# An antibody interface with the HARP domain of SMARCAL1

The starting design is an antibody Fv that straddles a helix and the neighbouring strands of its target, the HARP domain of Xenopus tropicalis SWI/SNF-related matrix-associated actin-dependent regulator of chromatin subfamily A-like protein 1 (SMARCAL1). Residues of the target, heavy chain (HC) and light chain (LC) are numbered sequentially along each chain.

Target: ASGATRGRCVKHAESRFRVEVGYSAELIALFKTIPSKNYDPATKMWNFGLEDYASLMSEVQQLQSVELKALE

Starting design: VH: QVQLVQSGAEVKKPGASVKVSCKAFGYTFTDYFIHWVRQAPGQGLEWVGWISPKSGTTRYAQKFQGRVTMTRDTSISTAYMELSRLRSDDTAVYYCARDYVTEDYDKFDYWGQGTMVTVSS VL: DIQMTQSPSSVSASVGDRVTIACQASQSVIFFLNWYQQRPGKAPQLLIYKASSLQSGVPSRFSGSGSGTDFTLTINSLQPEDFATYYCQQQWGAETTFGGGTKLEIK

This is the structural model for those sequences.
Amino acid sequence: ASGATRGRCVKHAESRFRVEVGYSAELIALFKTIPSKNYDPATKMWNFGLEDYASLMSEVQQLQSVELKALE
Amino acid sequence: QVQLVQSGAEVKKPGASVKVSCKAFGYTFTDYFIHWVRQAPGQGLEWVGWISPKSGTTRYAQKFQGRVTMTRDTSISTAYMELSRLRSDDTAVYYCARDYVTEDYDKFDYWGQGTMVTVSS
Amino acid sequence: DIQMTQSPSSVSASVGDRVTIACQASQSVIFFLNWYQQRPGKAPQLLIYKASSLQSGVPSRFSGSGSGTDFTLTINSLQPEDFATYYCQQQWGAETTFGGGTKLEIK
């Protein structure tokens, strides 16, 4: 949506993806609901197991404030 | 000068509903989540849920699913928590608190004064 | 659901003492842990966030340490105004949760 925070999902490790995105309090609150969540303080970025990819993308789609480009 | 001011004490009978308000002063209301936390007499703190004033999005503790509704009116910088089908163990002080959320910390830096809700027959 | 266990549930100490309060999480919360002080009849007040960061305006005699599952709040040189109940809170889980509290009584 116009004015939305934009980001992307990228490969993080075998069977994991990370989300590269600017600050969004609503997105971070959503991340905390994801079972495979992990936070890397060195990069200040969140990563997740691929088993949670579809549900995360579905929930992000419902946020009007954030758009994430899918994994390649 | 940041302040959260809550509505006054309520006395209710079992089965009724209560709606507590929390009016924000001294900051941009839509920039911070509002959480609700309750404390039964002589007991600890129990999280009820949060609302994003920007979008109206909510999350409730599992214990309160189906009985709590959180709303807000951004035109008057006010958040609300409504709890239905009250029972005696809902007797508590209900607090609102402002949450500053970042990627690597969250903190409830300002709290309302609390609203005592008493449920008795 | 992440359960937070505080110990002790109460402690009596004298002015000038060093007091340590423990908080244990049922699973790692990394450093998403806060400490609050609640004086009788008042709302809680933030003391420590991100496990060890001191909130503005909080006296330096308060400090926090730990990561993962085990955390401590330390009060050096206890003062009369420190009579209160202390709560830890995790902010890692989908639902934030508080410890059961530690009541500090001044002898």

On the target helix, HC Phe33 covers Ala25, Glu26 and Ala29, HC Trp50 meets Ala29, and HC Ser52 and Ser55 hydrogen bond to Glu26. Target Lys32 pairs with HC Asp106 and the backbone of LC Gln91. Over the strands, LC Phe31, Phe32 and Trp92 gather around target Tyr39, while CDR-H3 spans both surfaces.

All structures here, and all verdicts on whether binding rises, falls or holds, are computed rather than measured. Each mutant is made from the best design so far and compared with it.

## CDR-H3 between helix and strands

HC V101L is predicted to bind far worse. Valine rests against target Ala25 and Ile28 and hydrogen bonds through its backbone to Tyr23, whereas the mutant cannot be placed reliably. Leucine branches farther from the backbone and may fit the helix poorly, but no dependable contacts support that inference.

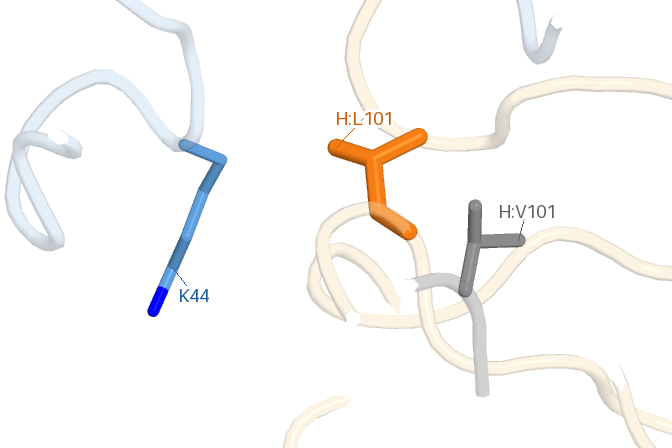
HC V101L near target Lys44, with the old binder laid onto the new pose, the old side chain gray, the new orange and target residues blue. These views use one predicted model apiece and draw its polar contacts as dashes; the text follows the consensus of the predictions, so the two can differ.

HC V101F performs about the same in silico, so valine stays. Phenylalanine keeps the backbone bond and the contact with target Ala25, exchanging Ile28 for Tyr23. Since this larger ring is accommodated, size alone cannot explain the leucine result.

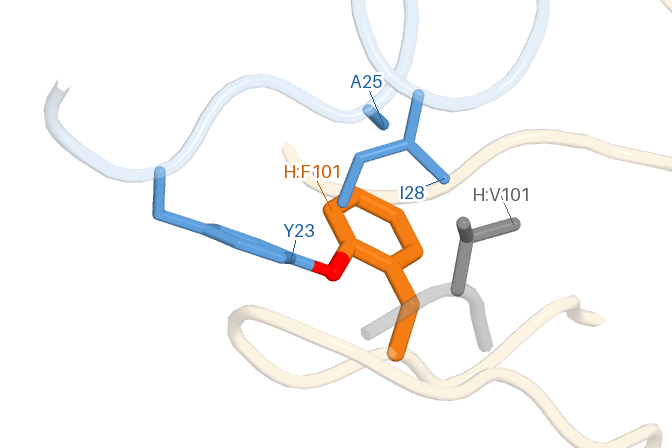
HC V101F with target Tyr23, Ala25 and Ile28.

With HC D104P, predicted binding is essentially unchanged, and aspartate is retained. Proline lies against target Tyr39 as aspartate does, suggesting that the charge is dispensable here. Nearby, HC Val101 loses its hydrogen bond to target Tyr23 but leans on that residue instead.

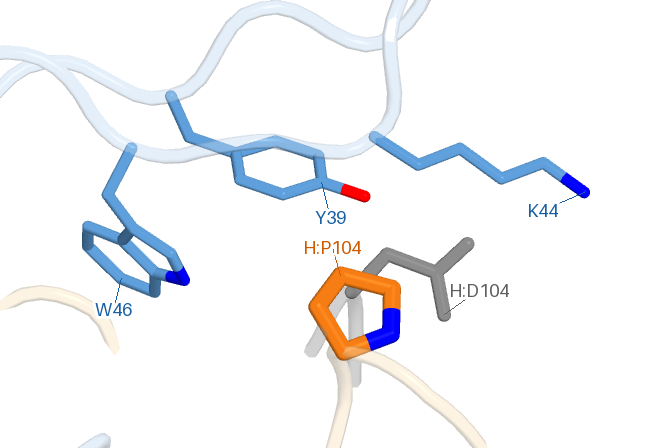
HC D104P with target Tyr39, Lys44 and Trp46.

The replacement HC T102L is expected to hurt. Threonine only grazes target Tyr23 and Ile28, and leucine grazes Tyr23 alone, so the added hydrocarbon finds little to cover. The neighbouring HC Val101 also leaves target Ala25, which may contribute.

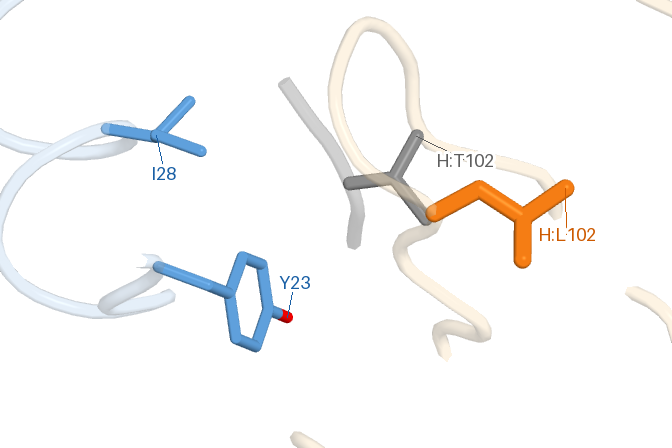
HC T102L with target Tyr23 and Ile28.

HC E103P is predicted to bind better and is carried forward. Glutamate lies against target Lys44, whereas proline settles on Ile28 and Tyr39. Its nonpolar ring plausibly suits this hydrophobic junction of helix and strand, and may also restrain the loop.

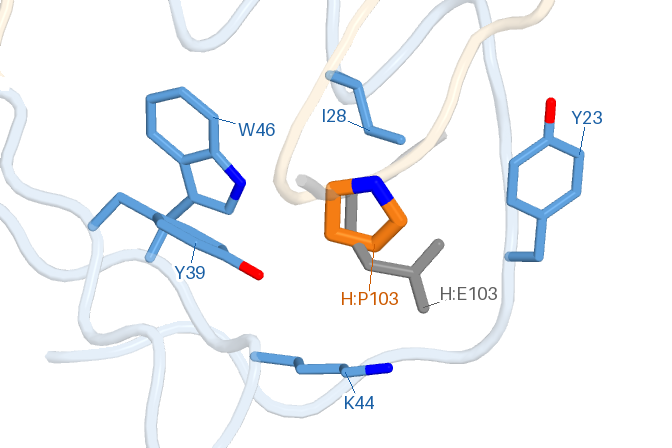
HC E103P with target Tyr23, Ile28, Tyr39, Lys44 and Trp46.

## The loops around target Tyr39

LC F31Y underperforms in silico. Phenylalanine touches target Tyr39 and Pro41, but tyrosine keeps only Pro41, and LC Phe32 also parts from Tyr39. The added hydroxyl may displace the aromatic cluster in this setting.

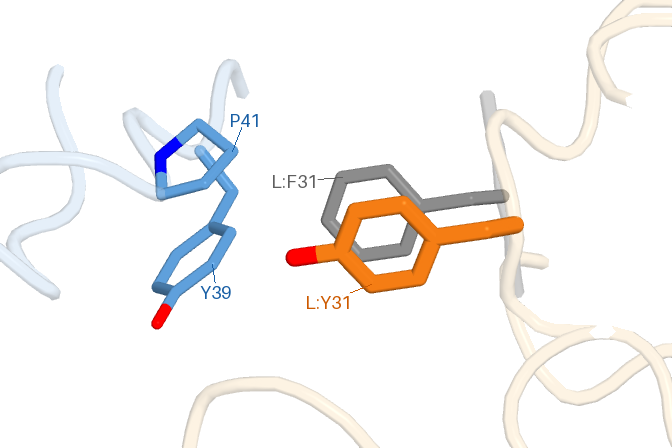
LC F31Y with target Tyr39 and Pro41.

A mutant combining HC S52N, S55H and D104Y with LC F31I is predicted to bind worse. HC Asn52 and His55 still hydrogen bond to target Glu26. However, HC Tyr104 moves from target Tyr39 to Lys44, LC Ile31 holds only Pro41, and HC Pro103 also leaves Tyr39. Poorer coverage of that ring is a possible cause, though HC Trp50 loses target Ala29 too, and no single replacement can be blamed.

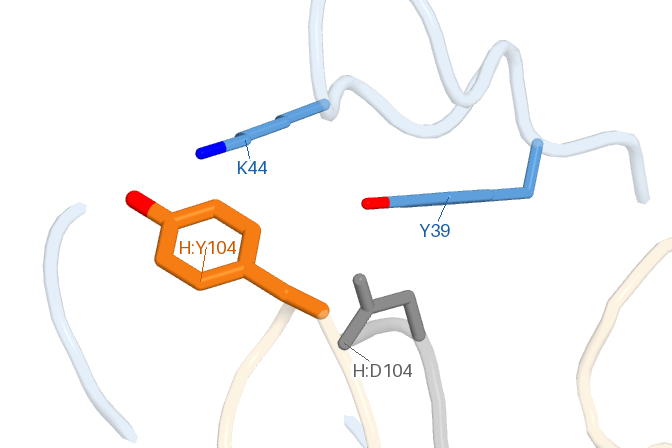
HC D104Y with target Tyr39 and Lys44.

HC T102F makes no appreciable difference to predicted binding and is not kept. Like threonine, phenylalanine merely brushes target Ile28. HC Pro103 trades its contact with target Tyr39 for a backbone hydrogen bond to Trp46, perhaps an even exchange.

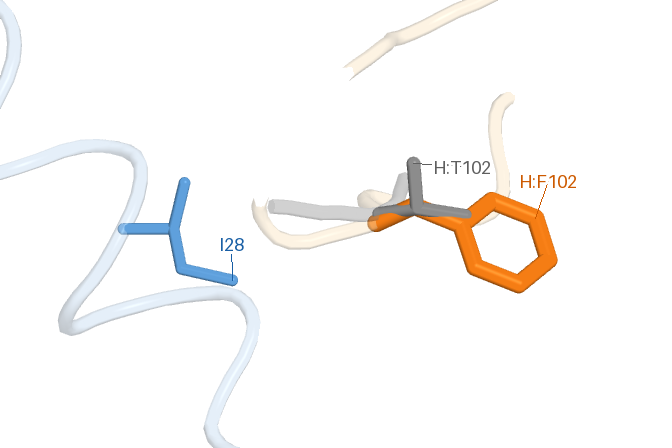
HC T102F with target Ile28.

HC D104L is expected to hurt binding. Leucine retains target Tyr39 and adds Pro41, but LC Phe31 loses both and LC Phe32 loses Tyr39. The new side chain appears to compete for a surface that the LC rings already cover.

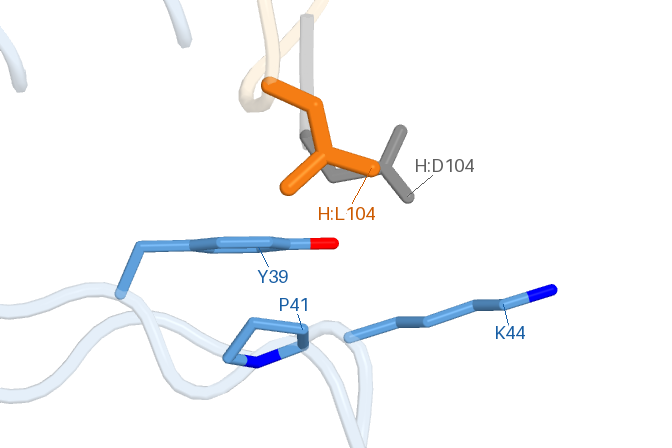
HC D104L with target Tyr39, Pro41 and Lys44.

The LC G93Y mutant slightly underperforms in silico. Tyrosine, like glycine, only skims target Lys32 and Lys37. LC Ala94 gains contact with Lys32, but LC Phe32 again lifts off target Tyr39, which may account for the small cost.

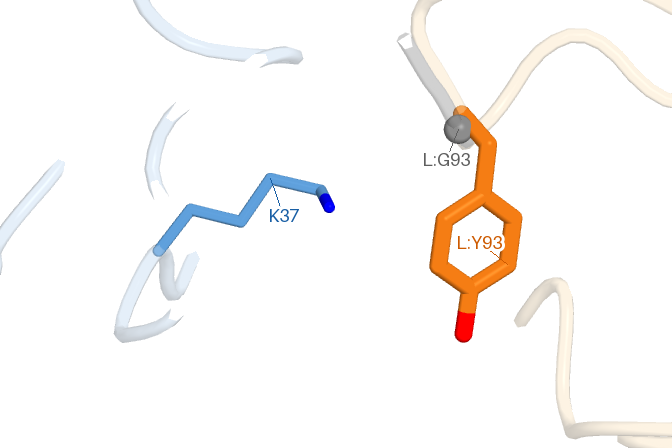
LC G93Y with target Lys37.

## CDR-H3 and CDR-L3 along the helix

Together, HC R59L, V101W and D104F and LC G93I are predicted to bind far worse. Beforehand, HC Arg59 touches target Thr33, HC Val101 sits on the helix, HC Asp104 meets target Tyr39, and LC Gly93 is peripheral. Afterwards there is no trustworthy arrangement of the complex. Added bulk may be responsible, but the individual effects cannot be separated.

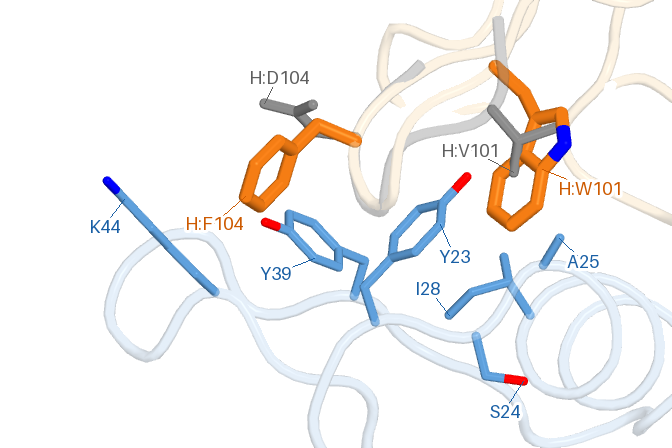
HC V101W and D104F with target Tyr23, Ser24, Ala25, Ile28, Tyr39 and Lys44.

The combination of HC V101I and D106S with LC I30M and G93S slightly outperforms the best design so far in silico, and all four are carried forward. HC Ile101 preserves valine's contacts, HC Ser106 gives up the salt bridge to target Lys32, and LC Ser93 remains marginal. LC Met30 reaches target Tyr39, where isoleucine has no steady contact, although LC Trp92 leaves that ring. Target Trp46 gains a backbone bond from HC Pro103 and contact with LC Phe32. These gains may outweigh the losses, but the credit belongs to the set.

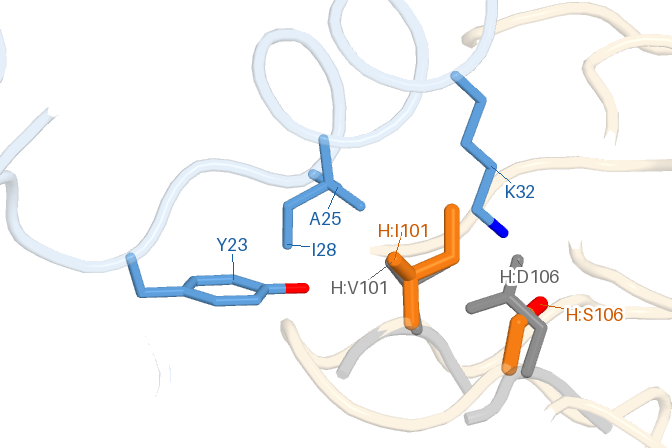
HC V101I and D106S with target Tyr23, Ala25, Ile28 and Lys32.

LC A94G is expected to be neutral and is not adopted. Alanine's contact with target Thr33 gives way to a hydrogen bond between the glycine backbone and that of target Lys32, which may compensate for the missing methyl group.

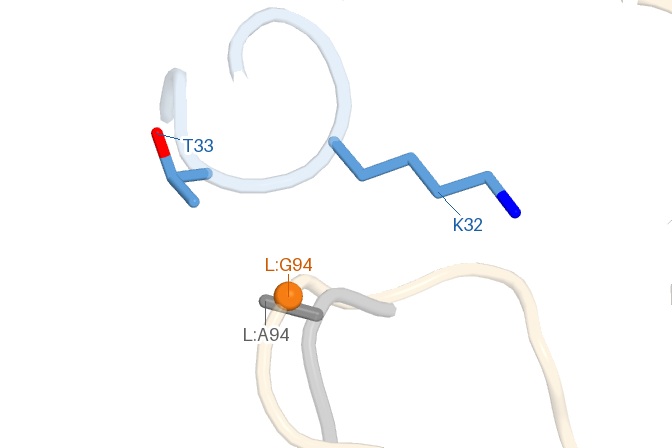
LC A94G with target Lys32 and Thr33.

The reversion HC P103E is predicted to bind about equally well, and proline stays. Glutamate loses proline's contacts with target Ile28 and Tyr39 and its backbone bond to Trp46, touching them only lightly. LC Trp92 returns to Tyr39, possibly compensating. Proline's earlier advantage thus seems to depend on the surrounding sequence.

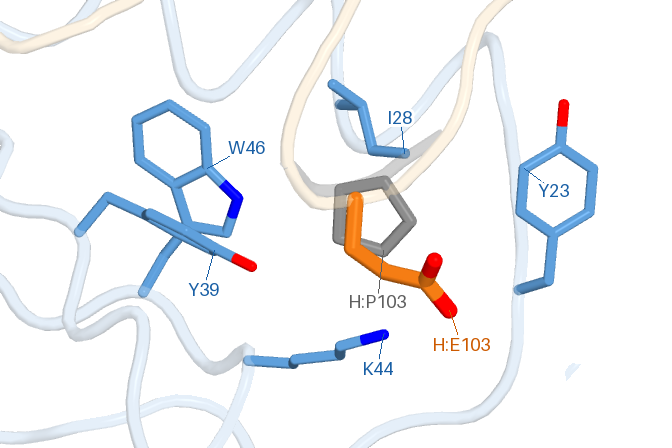
HC P103E with target Tyr23, Ile28, Tyr39, Lys44 and Trp46.

HC S106W also comes out level in silico, leaving serine in place. Serine scarcely reaches target Lys32, while tryptophan lies across Ile28, Lys32 and Trp46. Yet HC Pro103 loses Ile28 and its bond to Trp46, so the indole may largely take over surface already in use.

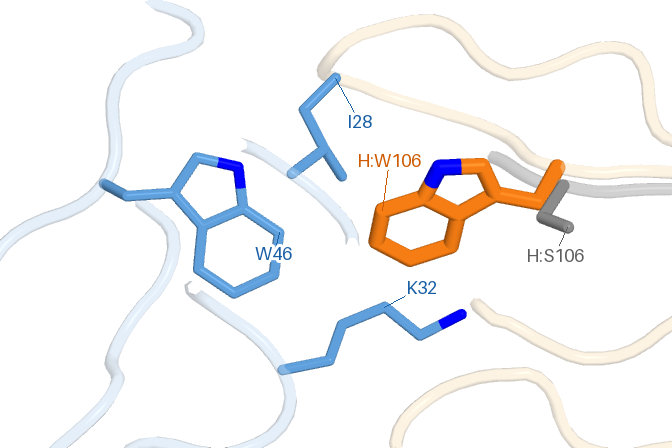
HC S106W with target Ile28, Lys32 and Trp46.

## The strand face and its margins

For HC P103Q, predicted binding holds steady, and the replacement is not kept. Glutamine preserves the backbone bond to target Trp46 and adds a hydrogen bond to the backbone of Val21. This polar contact may offset the lost packing on target Ile28 and Tyr39.

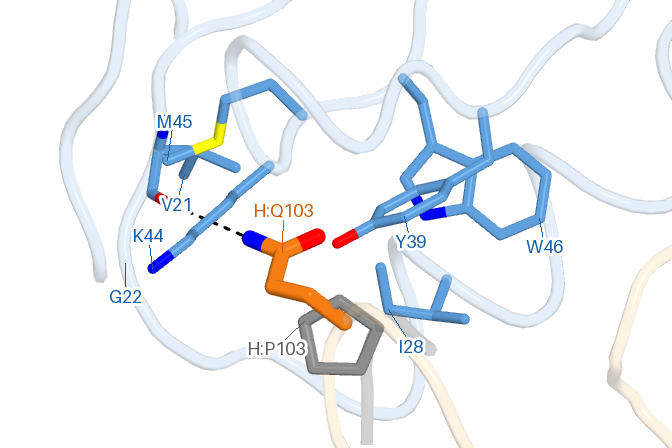
HC P103Q with target residues including Val21, Ile28, Tyr39 and Trp46.

LC F31Y, made in the present background, is expected neither to help nor to hurt, and phenylalanine remains. Tyrosine again keeps target Pro41 and loses Tyr39. This time LC Phe32 stays on Tyr39 and LC Trp92 regains it, which could explain why the earlier penalty is absent.

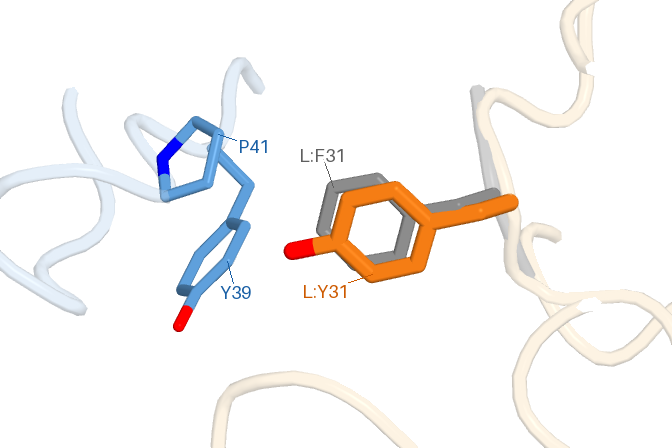
LC F31Y with target Tyr39 and Pro41.

HC Y105E is predicted to bind slightly better and is carried forward. Neither side chain makes lasting contact with the target, so any effect is probably indirect. HC Asp104 gains a salt bridge to target Lys44 and LC Trp92 recovers Tyr39, while HC Pro103 loses its bond to Trp46. A small resettling of the loop would fit these shifts.

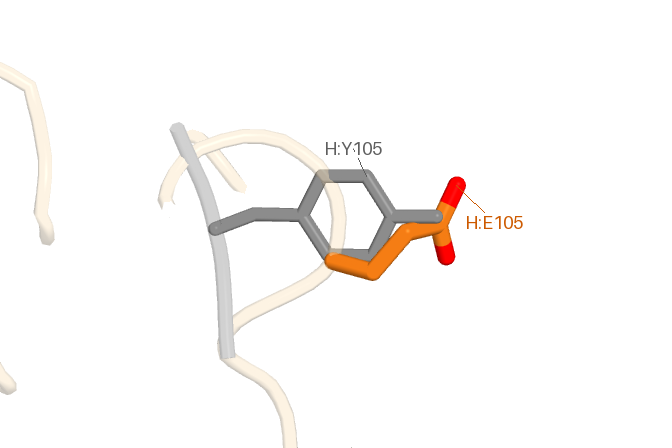
HC Y105E, with no target residue close enough to be drawn.

Repeated alongside HC Glu105, HC P103Q performs about the same in silico and is not adopted. Proline's packing on target Tyr39 and Trp46 is exchanged for hydrogen bonds to Val21 and Trp46. HC Ser106 gains a bond to target Lys32 while HC Asp104 loses its salt bridge, and the changes appear to balance.

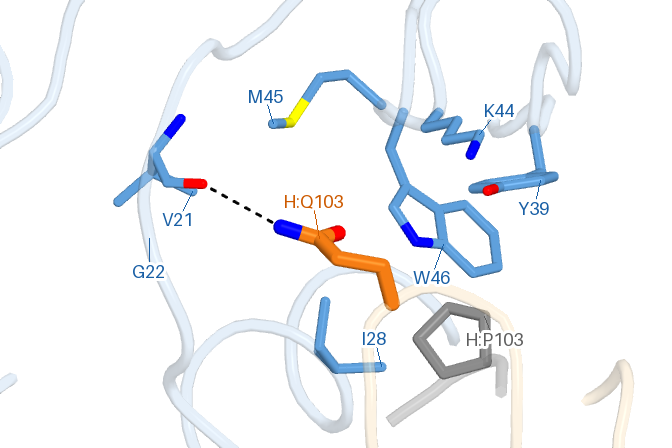
HC P103Q with target residues including Val21, Tyr39, Lys44 and Trp46, the old binder laid onto the new pose.

## The interface as a whole

The best design overall carries HC V101I, E103P, Y105E and D106S with LC I30M and G93S. It is predicted to bind far better than the starting design, and its interface is modelled with confidence.

Final design: VH: QVQLVQSGAEVKKPGASVKVSCKAFGYTFTDYFIHWVRQAPGQGLEWVGWISPKSGTTRYAQKFQGRVTMTRDTSISTAYMELSRLRSDDTAVYYCARDYITPDESKFDYWGQGTMVTVSS VL: DIQMTQSPSSVSASVGDRVTIACQASQSVMFFLNWYQQRPGKAPQLLIYKASSLQSGVPSRFSGSGSGTDFTLTINSLQPEDFATYYCQQQWSAETTFGGGTKLEIK

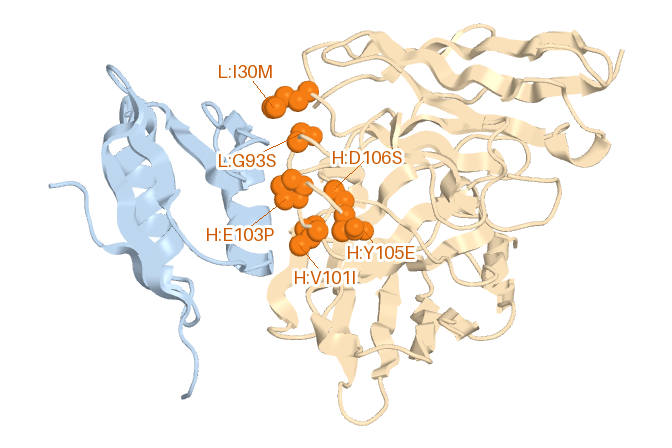
The final complex, with the target pale blue, the binder pale orange and side chains that differ from the start as orange spheres.

The predictions favor an aromatic cover over target Tyr39, Pro41 and Trp46, supplied by LC Phe31, Phe32 and Trp92 and joined by Met30. Every mutant that separates LC Phe32 from Tyr39 underperforms in silico. On the helix, the favored design sets HC Phe33 and Trp50 against small alanine side chains and offers target Glu26 hydrogen bond donors at HC 52 and 55, although none of these positions is varied alone.

In CDR-H3, the predictions accept valine, isoleucine or phenylalanine at HC 101 against target Ala25. Proline suits HC 103, with glutamine and glutamate comparable in later backgrounds. Aspartate at HC 104 can pair with target Lys44, glutamate is slightly preferred to tyrosine at HC 105, and HC 106 need not be charged. The predictions disfavor leucine at HC 101, 102 or 104, several bulky replacements at once and, mildly, tyrosine at LC 93. Added hydrophobic contact appears to bring little when it displaces a neighbour from the same patch of target.